The starting design was a 126-residue nanobody directed at a polymerase nucleotidyl transferase domain-containing protein from Bacteroidota, possibly represented here by a single domain. All structures and binding effects described here were computed, and none was measured.

Target sequence: MKLNKPQIIDKIIKFFQKDGRIAKAWIFGSFARGDYNNYSDIDLMVKYNNPEKVSLFDFAEIAYLLEQKIKIKVDLVEEGYIKPFAWETAKNDIKLIYG

Starting nanobody: QVQLVESGGGSVQAGGSLRLSCAASGNTSNIFLRGWFRQAPGKEREGVAALIVKFGATYYADSVKGRFTVSLDNAKNTVYLQMNSLKPEDTALYYCAAGEIVDEDDDGDPELEDYWGQGTQVTVSA

Here is the predicted structure of the unmutated complex.
Amino acid sequence: MKLNKPQIIDKIIKFFQKDGRIAKAWIFGSFARGDYNNYSDIDLMVKYNNPEKVSLFDFAEIAYLLEQKIKIKVDLVEEGYIKPFAWETAKNDIKLIYG
Amino acid sequence: QVQLVESGGGSVQAGGSLRLSCAASGNTSNIFLRGWFRQAPGKEREGVAALIVKFGATYYADSVKGRFTVSLDNAKNTVYLQMNSLKPEDTALYYCAAGEIVDEDDDGDPELEDYWGQGTQVTVSA
């Protein structure tokens, strides 16, 4: 159950700091707007430090381990891979949280 | 210890299909991630498909989306890669892989270990 946006964001920041693969991260969607509920996923966009060395397993590991840390499902997407129609919505609520 | 054994590779003409299998043995209770990589001659190894065991979430390389499907049979502890509409560009040595949480560090953060199969050859002729 998500109770506190600032605490959840702090956990995400600390996870990325320790993990080391992420250069920048943004939240968007309902979590960014503050209109999320107990069933909402957290939408995250990330930029990797070394994108050419990031495998599919790295992506899946980050998503899974972050979910285990914060106990909330995470929808993780790489910067530049948000489809244009989704970006038109996301650009209005996206917020840099790391990096 | 976890051991992974691939099977199902072979030769097929373009447009054909193959199904790869990856049986896992040993203590798999902490395996959280299963998937497939491939390496063509002269190229870097690339991820093809991945599956999160707990939730069934799947991920695919853009080059195989819509053609390949990864799935898990928990009863047989076996991951499959169904490869349809094969192209010559899919020719590669295919490896199954698994990610395991083996321990936690002093801060309670997971320590990871990856396991790899020996690979099975897929050859797609024009």
């Amino acid at each position: 159950m998500k109770l506190n946006k600032p605490q959840i964001i702090d956990k995400i920041i600390k996870f990325f700091q320790k993990d080391g693969r992420i250069a920048k991260a943004w939240i968007f969607g309902s979590f960014a707007r503050g209109d999320y509920n107990n069933y909402s996923d957290i939408d995250l966009m990330v930029k990797y430090n070394n994108p050419e060395k990031v495998s599919l397993f790295d992506f899946a590991e980050i998503a899974y381990l972050l979910e285990q840390k914060i106990k909330i499902k995470v929808d993780l997407v790489e910067e530049g891979y948000i489809k244009p129609f989704a970006w038109e919505t996301a650009k209005n609520d996206i917020k840099l949280i790391y990096g | 210890q976890v051991q992974l054994v691939e099977s199902g590779g072979g030769s097929v003409q373009a447009g054909g299909s193959l199904r790869l299998s990856c049986a896992a043995s040993g203590n798999t209770s902490n395996i959280f991630l299963r998937g497939w990589f491939r390496q063509a001659p002269g190229k870097e190894r690339e991820g093809v498909a991945a599956l999160i065991v707990k939730f069934g979430a799947t991920y695919y390389a853009d080059s195989v989306k819509g053609r390949f499907t990864v799935s898990l049979d928990n009863a047989k502890n076996t991951v499959y890669l169904q490869m349809n509409s094969l192209k010559p560009e899919d020719t590669a040595l295919y490896y199954c892989a698994a990610g395991e949480i083996v321990d936690e560090d002093d801060d309670g953060d997971p320590e990871l270990e990856d396991y790899w199969g020996q690979g099975t050859q897929v050859t797609v002729s024009a």

Residues are numbered sequentially along each chain, not by an antibody scheme. The binder sat on a mostly helical face, with Leu33, Phe37, Ala50 and Ala97 gathered around target Phe57. Its Phe32, Ile52 and Phe55 lay against target Tyr64, and its Tyr59 covered target Leu56, Phe59 and Ala60. In CDR3, Pro110 and Leu112 met target Leu65, while Asp105, Asp107 and Asp109 paired with target Lys18.

Each candidate carried several replacements in the binder and was compared with the reference, the best design up to that point.

## Candidate 1

When Leu33 to Met, Lys54 to Pro and Gly99 to Arg were modeled, the complex was stabilized. In CDR3, Gly99 had only grazed target Phe57. Arginine lay against that ring and formed salt bridges with target Asp58 and Glu61, despite approaching the like-charged target Arg21. Met33 in CDR1 extended its reach to target Glu61, and Pro54 in CDR2 settled on target Tyr64. Binder Asp114 also no longer sat near target Glu61. Better charge matching and added packing probably both helped, and this candidate became the reference.

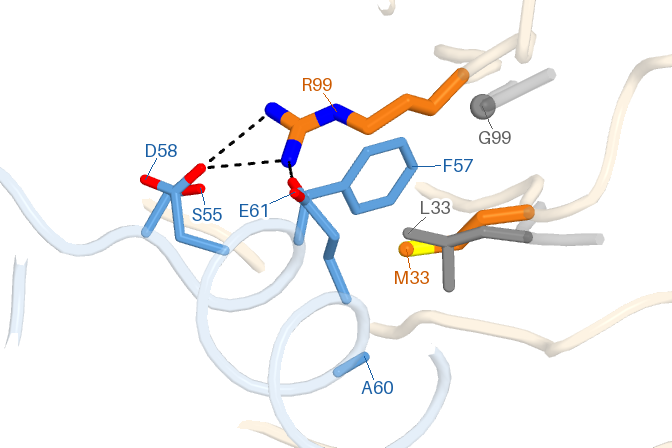
Leu33 to Met and Gly99 to Arg near target Phe57, Asp58 and Glu61, with old side chains gray, new ones orange and target residues blue. Only one of the repeated predictions is pictured each time, with dashes for its possible hydrogen bonds; the discussion ignores those that don't recur across predictions.

## Candidate 2

Predicted affinity went up with Ser29 to Phe, Ala57 to Thr and Leu112 to Val. Binder positions 29 (CDR1) and 57 (CDR2) had no lasting contact before or after, and the shorter Val112 in CDR3 rested on target Glu61 as leucine had. Binder Ala50 lost target Leu56. The contacts did not explain the gain, but all three replacements passed into the new reference.

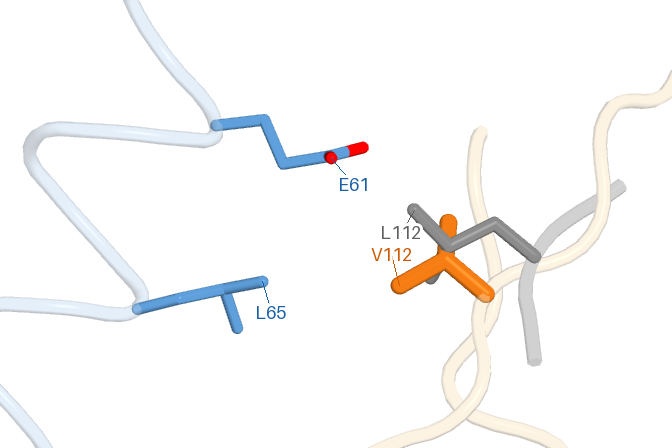
Leu112 to Val beside target Glu61 and Leu65.

## Candidate 3

With Met33 to Gly, Ile52 to Leu and Ile101 to Leu in place, the binder was predicted to bind much worse. It could not be placed reliably, so new contacts were unknown. Glycine removed a side chain that had covered target Phe57, Ala60 and Glu61, a plausible cost, though the two leucines may have contributed. The reference stood.

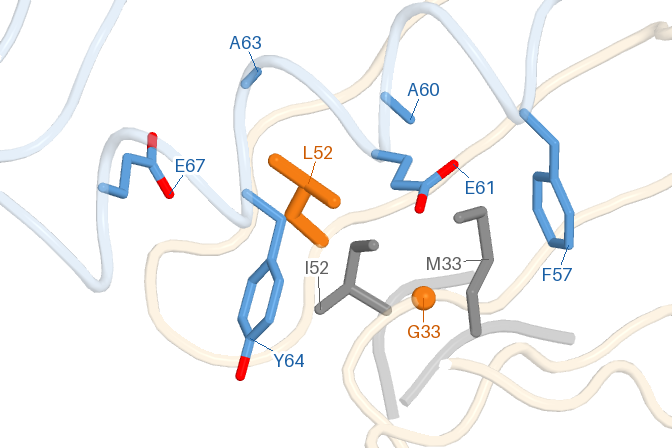
Ile52 to Leu and Met33 to Gly near target Phe57, Ala60, Glu61 and Tyr64.

## Candidate 4

The variant with Met33 to Leu, Arg99 to Tyr and Ile101 to Val was expected to bind less tightly than the reference. Leu33 kept methionine's partners, and position 101 stayed marginal. Tyr99 lay against target Phe57 and Glu61 but could not reproduce arginine's salt bridges, suggesting that packing alone was a poor substitute for positive charge. The candidate was set aside.

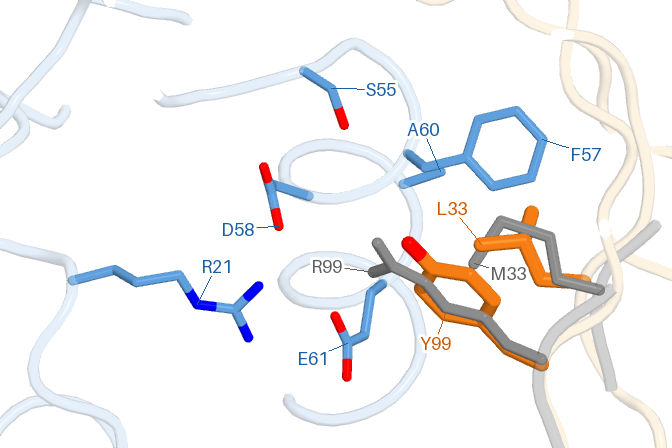
Arg99 to Tyr and Met33 to Leu near target Phe57, Asp58 and Glu61.

## Candidate 5

Modeling Ile52 to Leu, Ile101 to Val and Asp109 to Glu destabilized the complex. The longer Glu109 kept the salt bridge to target Lys69 but lost the one to Lys18. Leu52 still met target Tyr64, whereas binder Pro54 slipped off it, and Val101 lost its faint contacts. These conservative changes seemed to disturb the fit in several places, and none was kept.

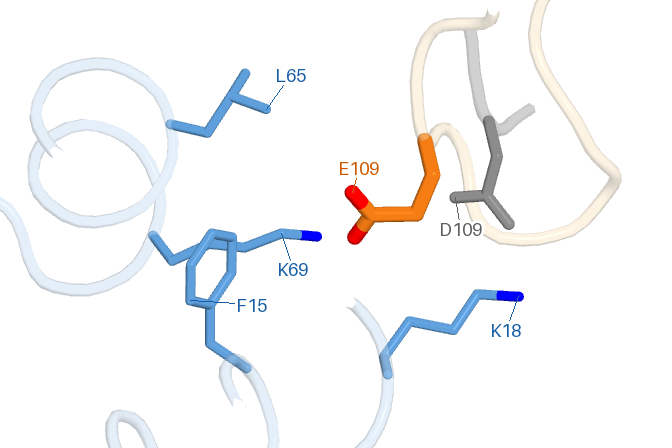
Asp109 to Glu near target Lys18 and Lys69, with the old binder overlaid on the new pose.

## Candidate 6

Predicted affinity fell sharply with Gly35 to Ala, Phe55 to Ala and Ala98 to Val. Shortening binder Phe55 removed its aromatic contact with target Tyr64. Binder positions 35 and 98 had both skimmed target Phe57; Ala35 still did, but Val98 did not, and binder Met33 also lost that ring. Added bulk may have disturbed the fit there. The reference was unchanged.

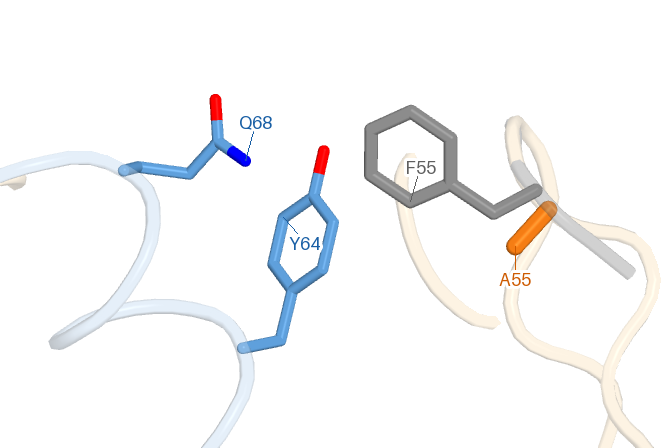
Phe55 to Ala beside target Tyr64 and Gln68.

## Candidate 7

With Gly35 to Val, Tyr59 to Trp and Pro110 to Glu, the modeled binder bound far worse and found no dependable position. Binder Tyr59 had fitted against target Leu56, Phe59 and Ala60, and Pro110 against target Leu65. A larger ring, a charge beside leucine or branching near target Phe57 could each have interfered. None was carried forward.

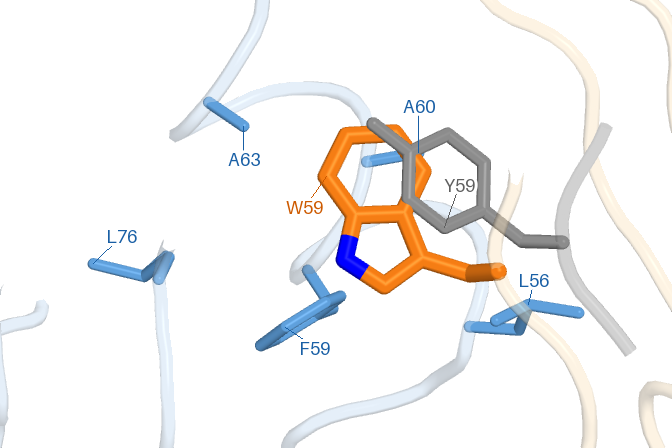
Tyr59 to Trp near target Leu56, Phe59 and Ala60.

## Candidate 8

The Met33 to Leu, Phe55 to Tyr and Arg99 to Asp variant was expected to bind more weakly than the reference. Tyr55 stayed on target Tyr64 and added a hydrogen bond to target Gln68, while Leu33 lost target Glu61. Asp99 gave up arginine's salt bridges and put negative charge beside that same glutamate. The charge reversal was the likeliest cost, and the reference remained.

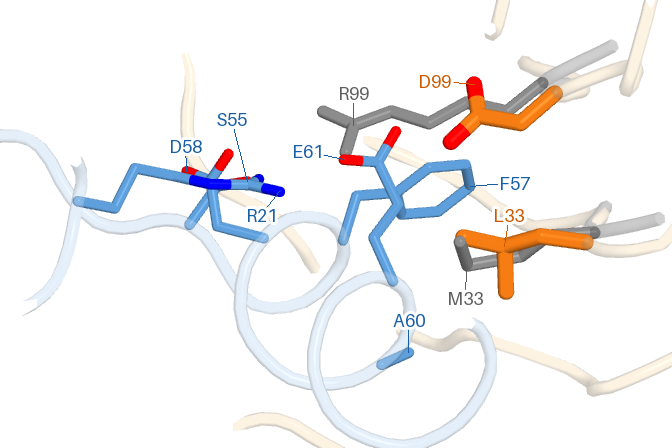
Arg99 to Asp and Met33 to Leu near target Phe57, Asp58 and Glu61.

## Candidate 9

When Gly35 to Tyr, Asp107 to Phe and Asp109 to Trp were modeled, the complex was strongly destabilized. Tyr35 now pressed on target Phe57, and Trp109 traded its salt bridges for packing that included target Phe15. Phe107 made no lasting contact. Binder Phe55 moved from target Tyr64 to Glu67 and Ile72, suggesting that the added bulk had shifted the binder. The candidate was dropped.

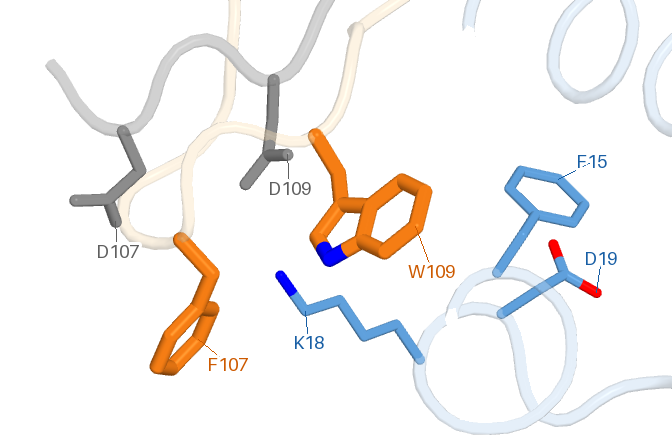
Asp109 to Trp and Asp107 to Phe near target Phe15 and Lys18, with the old binder overlaid on the new pose.

## Candidate 10

Predicted affinity dropped steeply with Ala50 to Gln, Pro54 to Tyr and Ile101 to Leu, and the binding position became uncertain. In CDR2, the compact Ala50 and Pro54 had sat against target Phe57 and Tyr64, respectively. Larger side chains may not have fitted, particularly a polar glutamine at a hydrophobic contact. The reference was retained.

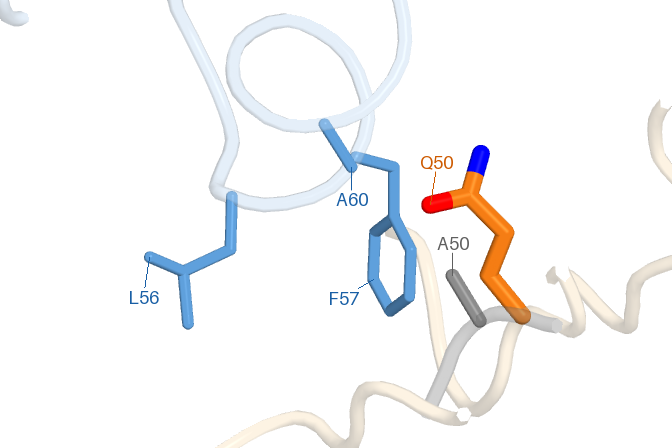
Ala50 to Gln near target Leu56, Phe57 and Ala60.

## Candidate 11

With Asp107 to Tyr, Asp109 to Leu and Pro110 to Thr in CDR3, the binder was predicted to bind about as well as the reference. Leu109 lost the salt bridges to target Lys18 and Lys69. Tyr107, however, lay along target Lys18 and made a backbone hydrogen bond with it, while Thr110 preserved the contact with target Leu65. The salt bridges thus appeared replaceable, perhaps through compensation by tyrosine. The reference did not change.

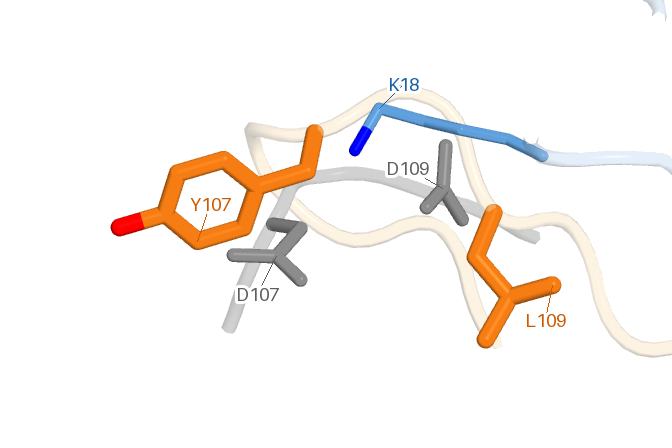
Asp109 to Leu and Asp107 to Tyr beside target Lys18, with the old binder overlaid on the new pose.

## Candidate 12

The variant with Arg34 to Glu, Gly35 to Ala and Asp109 to Ser was expected to bind far less tightly. Ser109 offered a hydrogen bond to target Lys69 in place of salt bridges. In CDR1, Glu34 lost arginine's light touch on target Phe57, Ala35 kept glycine's, and neighboring Met33 lost target Ala60 and Glu61. Given candidate 11, the CDR1 changes were the stronger suspects. None was adopted.

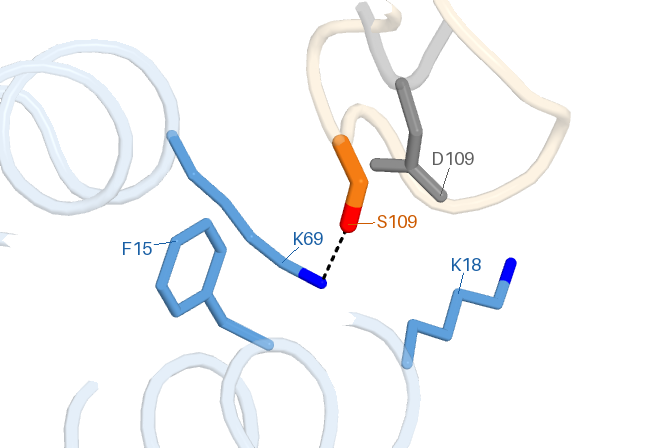
Asp109 to Ser near target Lys18 and Lys69.

## Candidate 13

Modeling Met33 to Phe, Asp105 to Ile and Asp109 to Gly greatly destabilized the complex and left no trustworthy arrangement. A rigid ring may have fitted poorly where flexible methionine had lain across target Phe57, Ala60 and Glu61. The other replacements removed the acids that had paired with target Lys18. These effects could not be separated, and the reference stood.

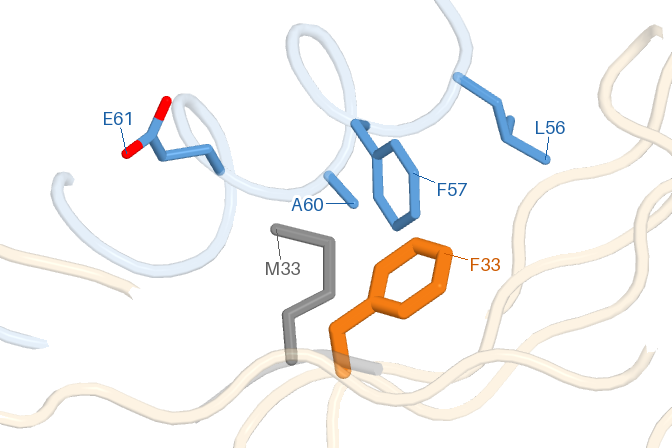
Met33 to Phe near target Phe57, Ala60 and Glu61.

## Candidate 14

Predicted affinity was much lower with Arg99 to Asn, Ile101 to Asn and Asp105 to Gln. Short, neutral Asn99 only brushed target Phe57 and formed no salt bridges, Gln105 lost target Lys18, and Asn101 remained peripheral. Binder Pro54 and Phe55 also left target Tyr64. Losses in both charge pairing and packing probably accounted for the decline. The candidate was not kept.

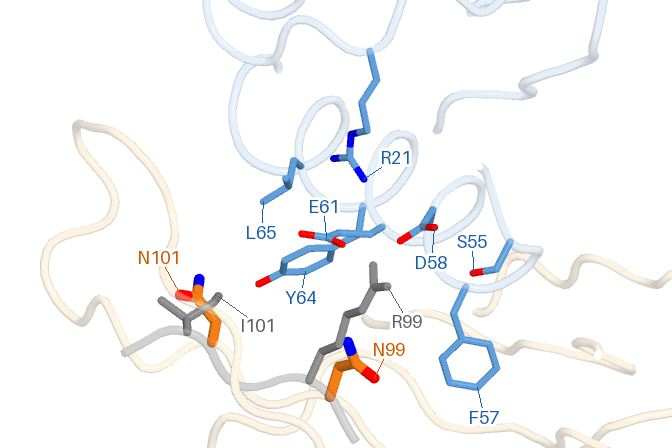
Arg99 to Asn and Ile101 to Asn near target Phe57, Asp58, Glu61 and Tyr64.

## Candidate 15

With Arg34 to Leu, Gly35 to Asn and Pro110 to Asn, computed binding was far weaker. Polar Asn110 only skimmed target Leu65, where proline had been well seated. Leu34 lost its slight contact with target Phe57, and Asn35 gained nothing. Binder Met33, Phe37 and Tyr59 each lost a partner, again consistent with crowding at position 35. The reference remained.

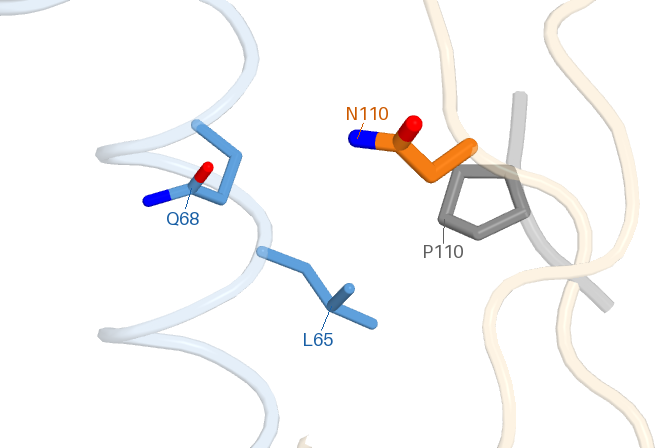
Pro110 to Asn beside target Leu65 and Gln68.

## Candidate 16

The Ile52 to Trp, Pro54 to His and Phe55 to Tyr variant was expected to bind much less tightly. Trp52 spread from target Tyr64 onto Ala60 and Glu61, which binder Met33 lost. His54 scarcely reached target Tyr64, while Tyr55 stayed on it and hydrogen-bonded to target Glu67. The large tryptophan may have displaced useful packing, and these CDR2 replacements were discarded.

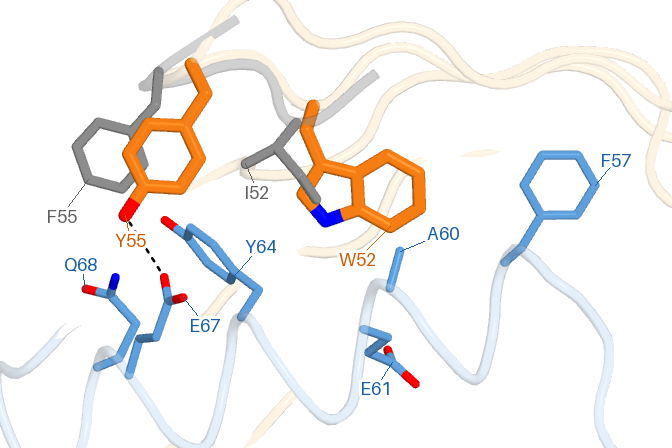
Ile52 to Trp and Phe55 to Tyr near target Ala60, Glu61, Tyr64 and Glu67.

## The final design

Candidate 2 was the best overall, combining Ser29 to Phe, Leu33 to Met, Lys54 to Pro, Ala57 to Thr, Gly99 to Arg and Leu112 to Val. It was predicted to bind far better than the start, with moderate confidence in its interface.

Final nanobody: QVQLVESGGGSVQAGGSLRLSCAASGNTFNIFMRGWFRQAPGKEREGVAALIVPFGTTYYADSVKGRFTVSLDNAKNTVYLQMNSLKPEDTALYYCAAREIVDEDDDGDPEVEDYWGQGTQVTVSA

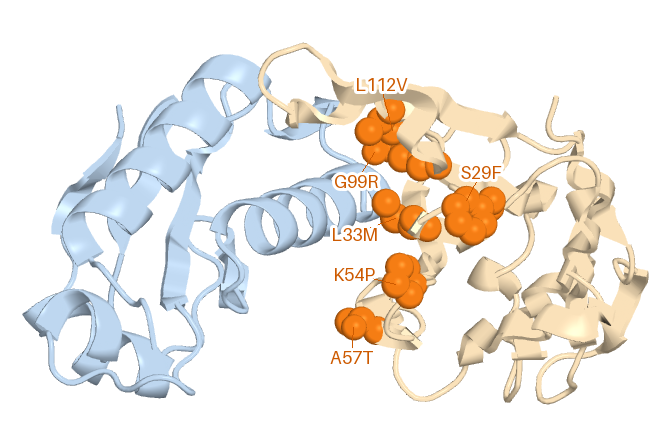
The final complex, with the target pale blue, the binder pale orange and side chains differing from the start as orange spheres.

## What the predictions favored

Because no replacement was tested alone, these preferences remained inferences. Around target Phe57, the predictions favored close hydrophobic packing from binder Met33, Phe37, Ala50 and Ala97, with glycine left at position 35. Target Tyr64 suited the rings of binder Phe32 and Phe55 alongside the smaller Ile52 and Pro54. Binder Tyr59 covered target Leu56, Phe59 and Ala60.

Target Asp58 and Glu61 favored a long, positive side chain at binder position 99, where tyrosine, aspartate and asparagine all appeared in weaker candidates. The CDR3 edge allowed more freedom: target Lys18 accepted either binder Asp105 and Asp109 or a combination retaining Asp105 with Tyr107, and target Leu65 accepted proline or threonine at binder position 110.

The predictions argued against any side chain at binder position 35, glycine or a ring at 33, much larger residues at 50, 52, 54 or 59, and losing the ring at 55 or the positive charge at 99.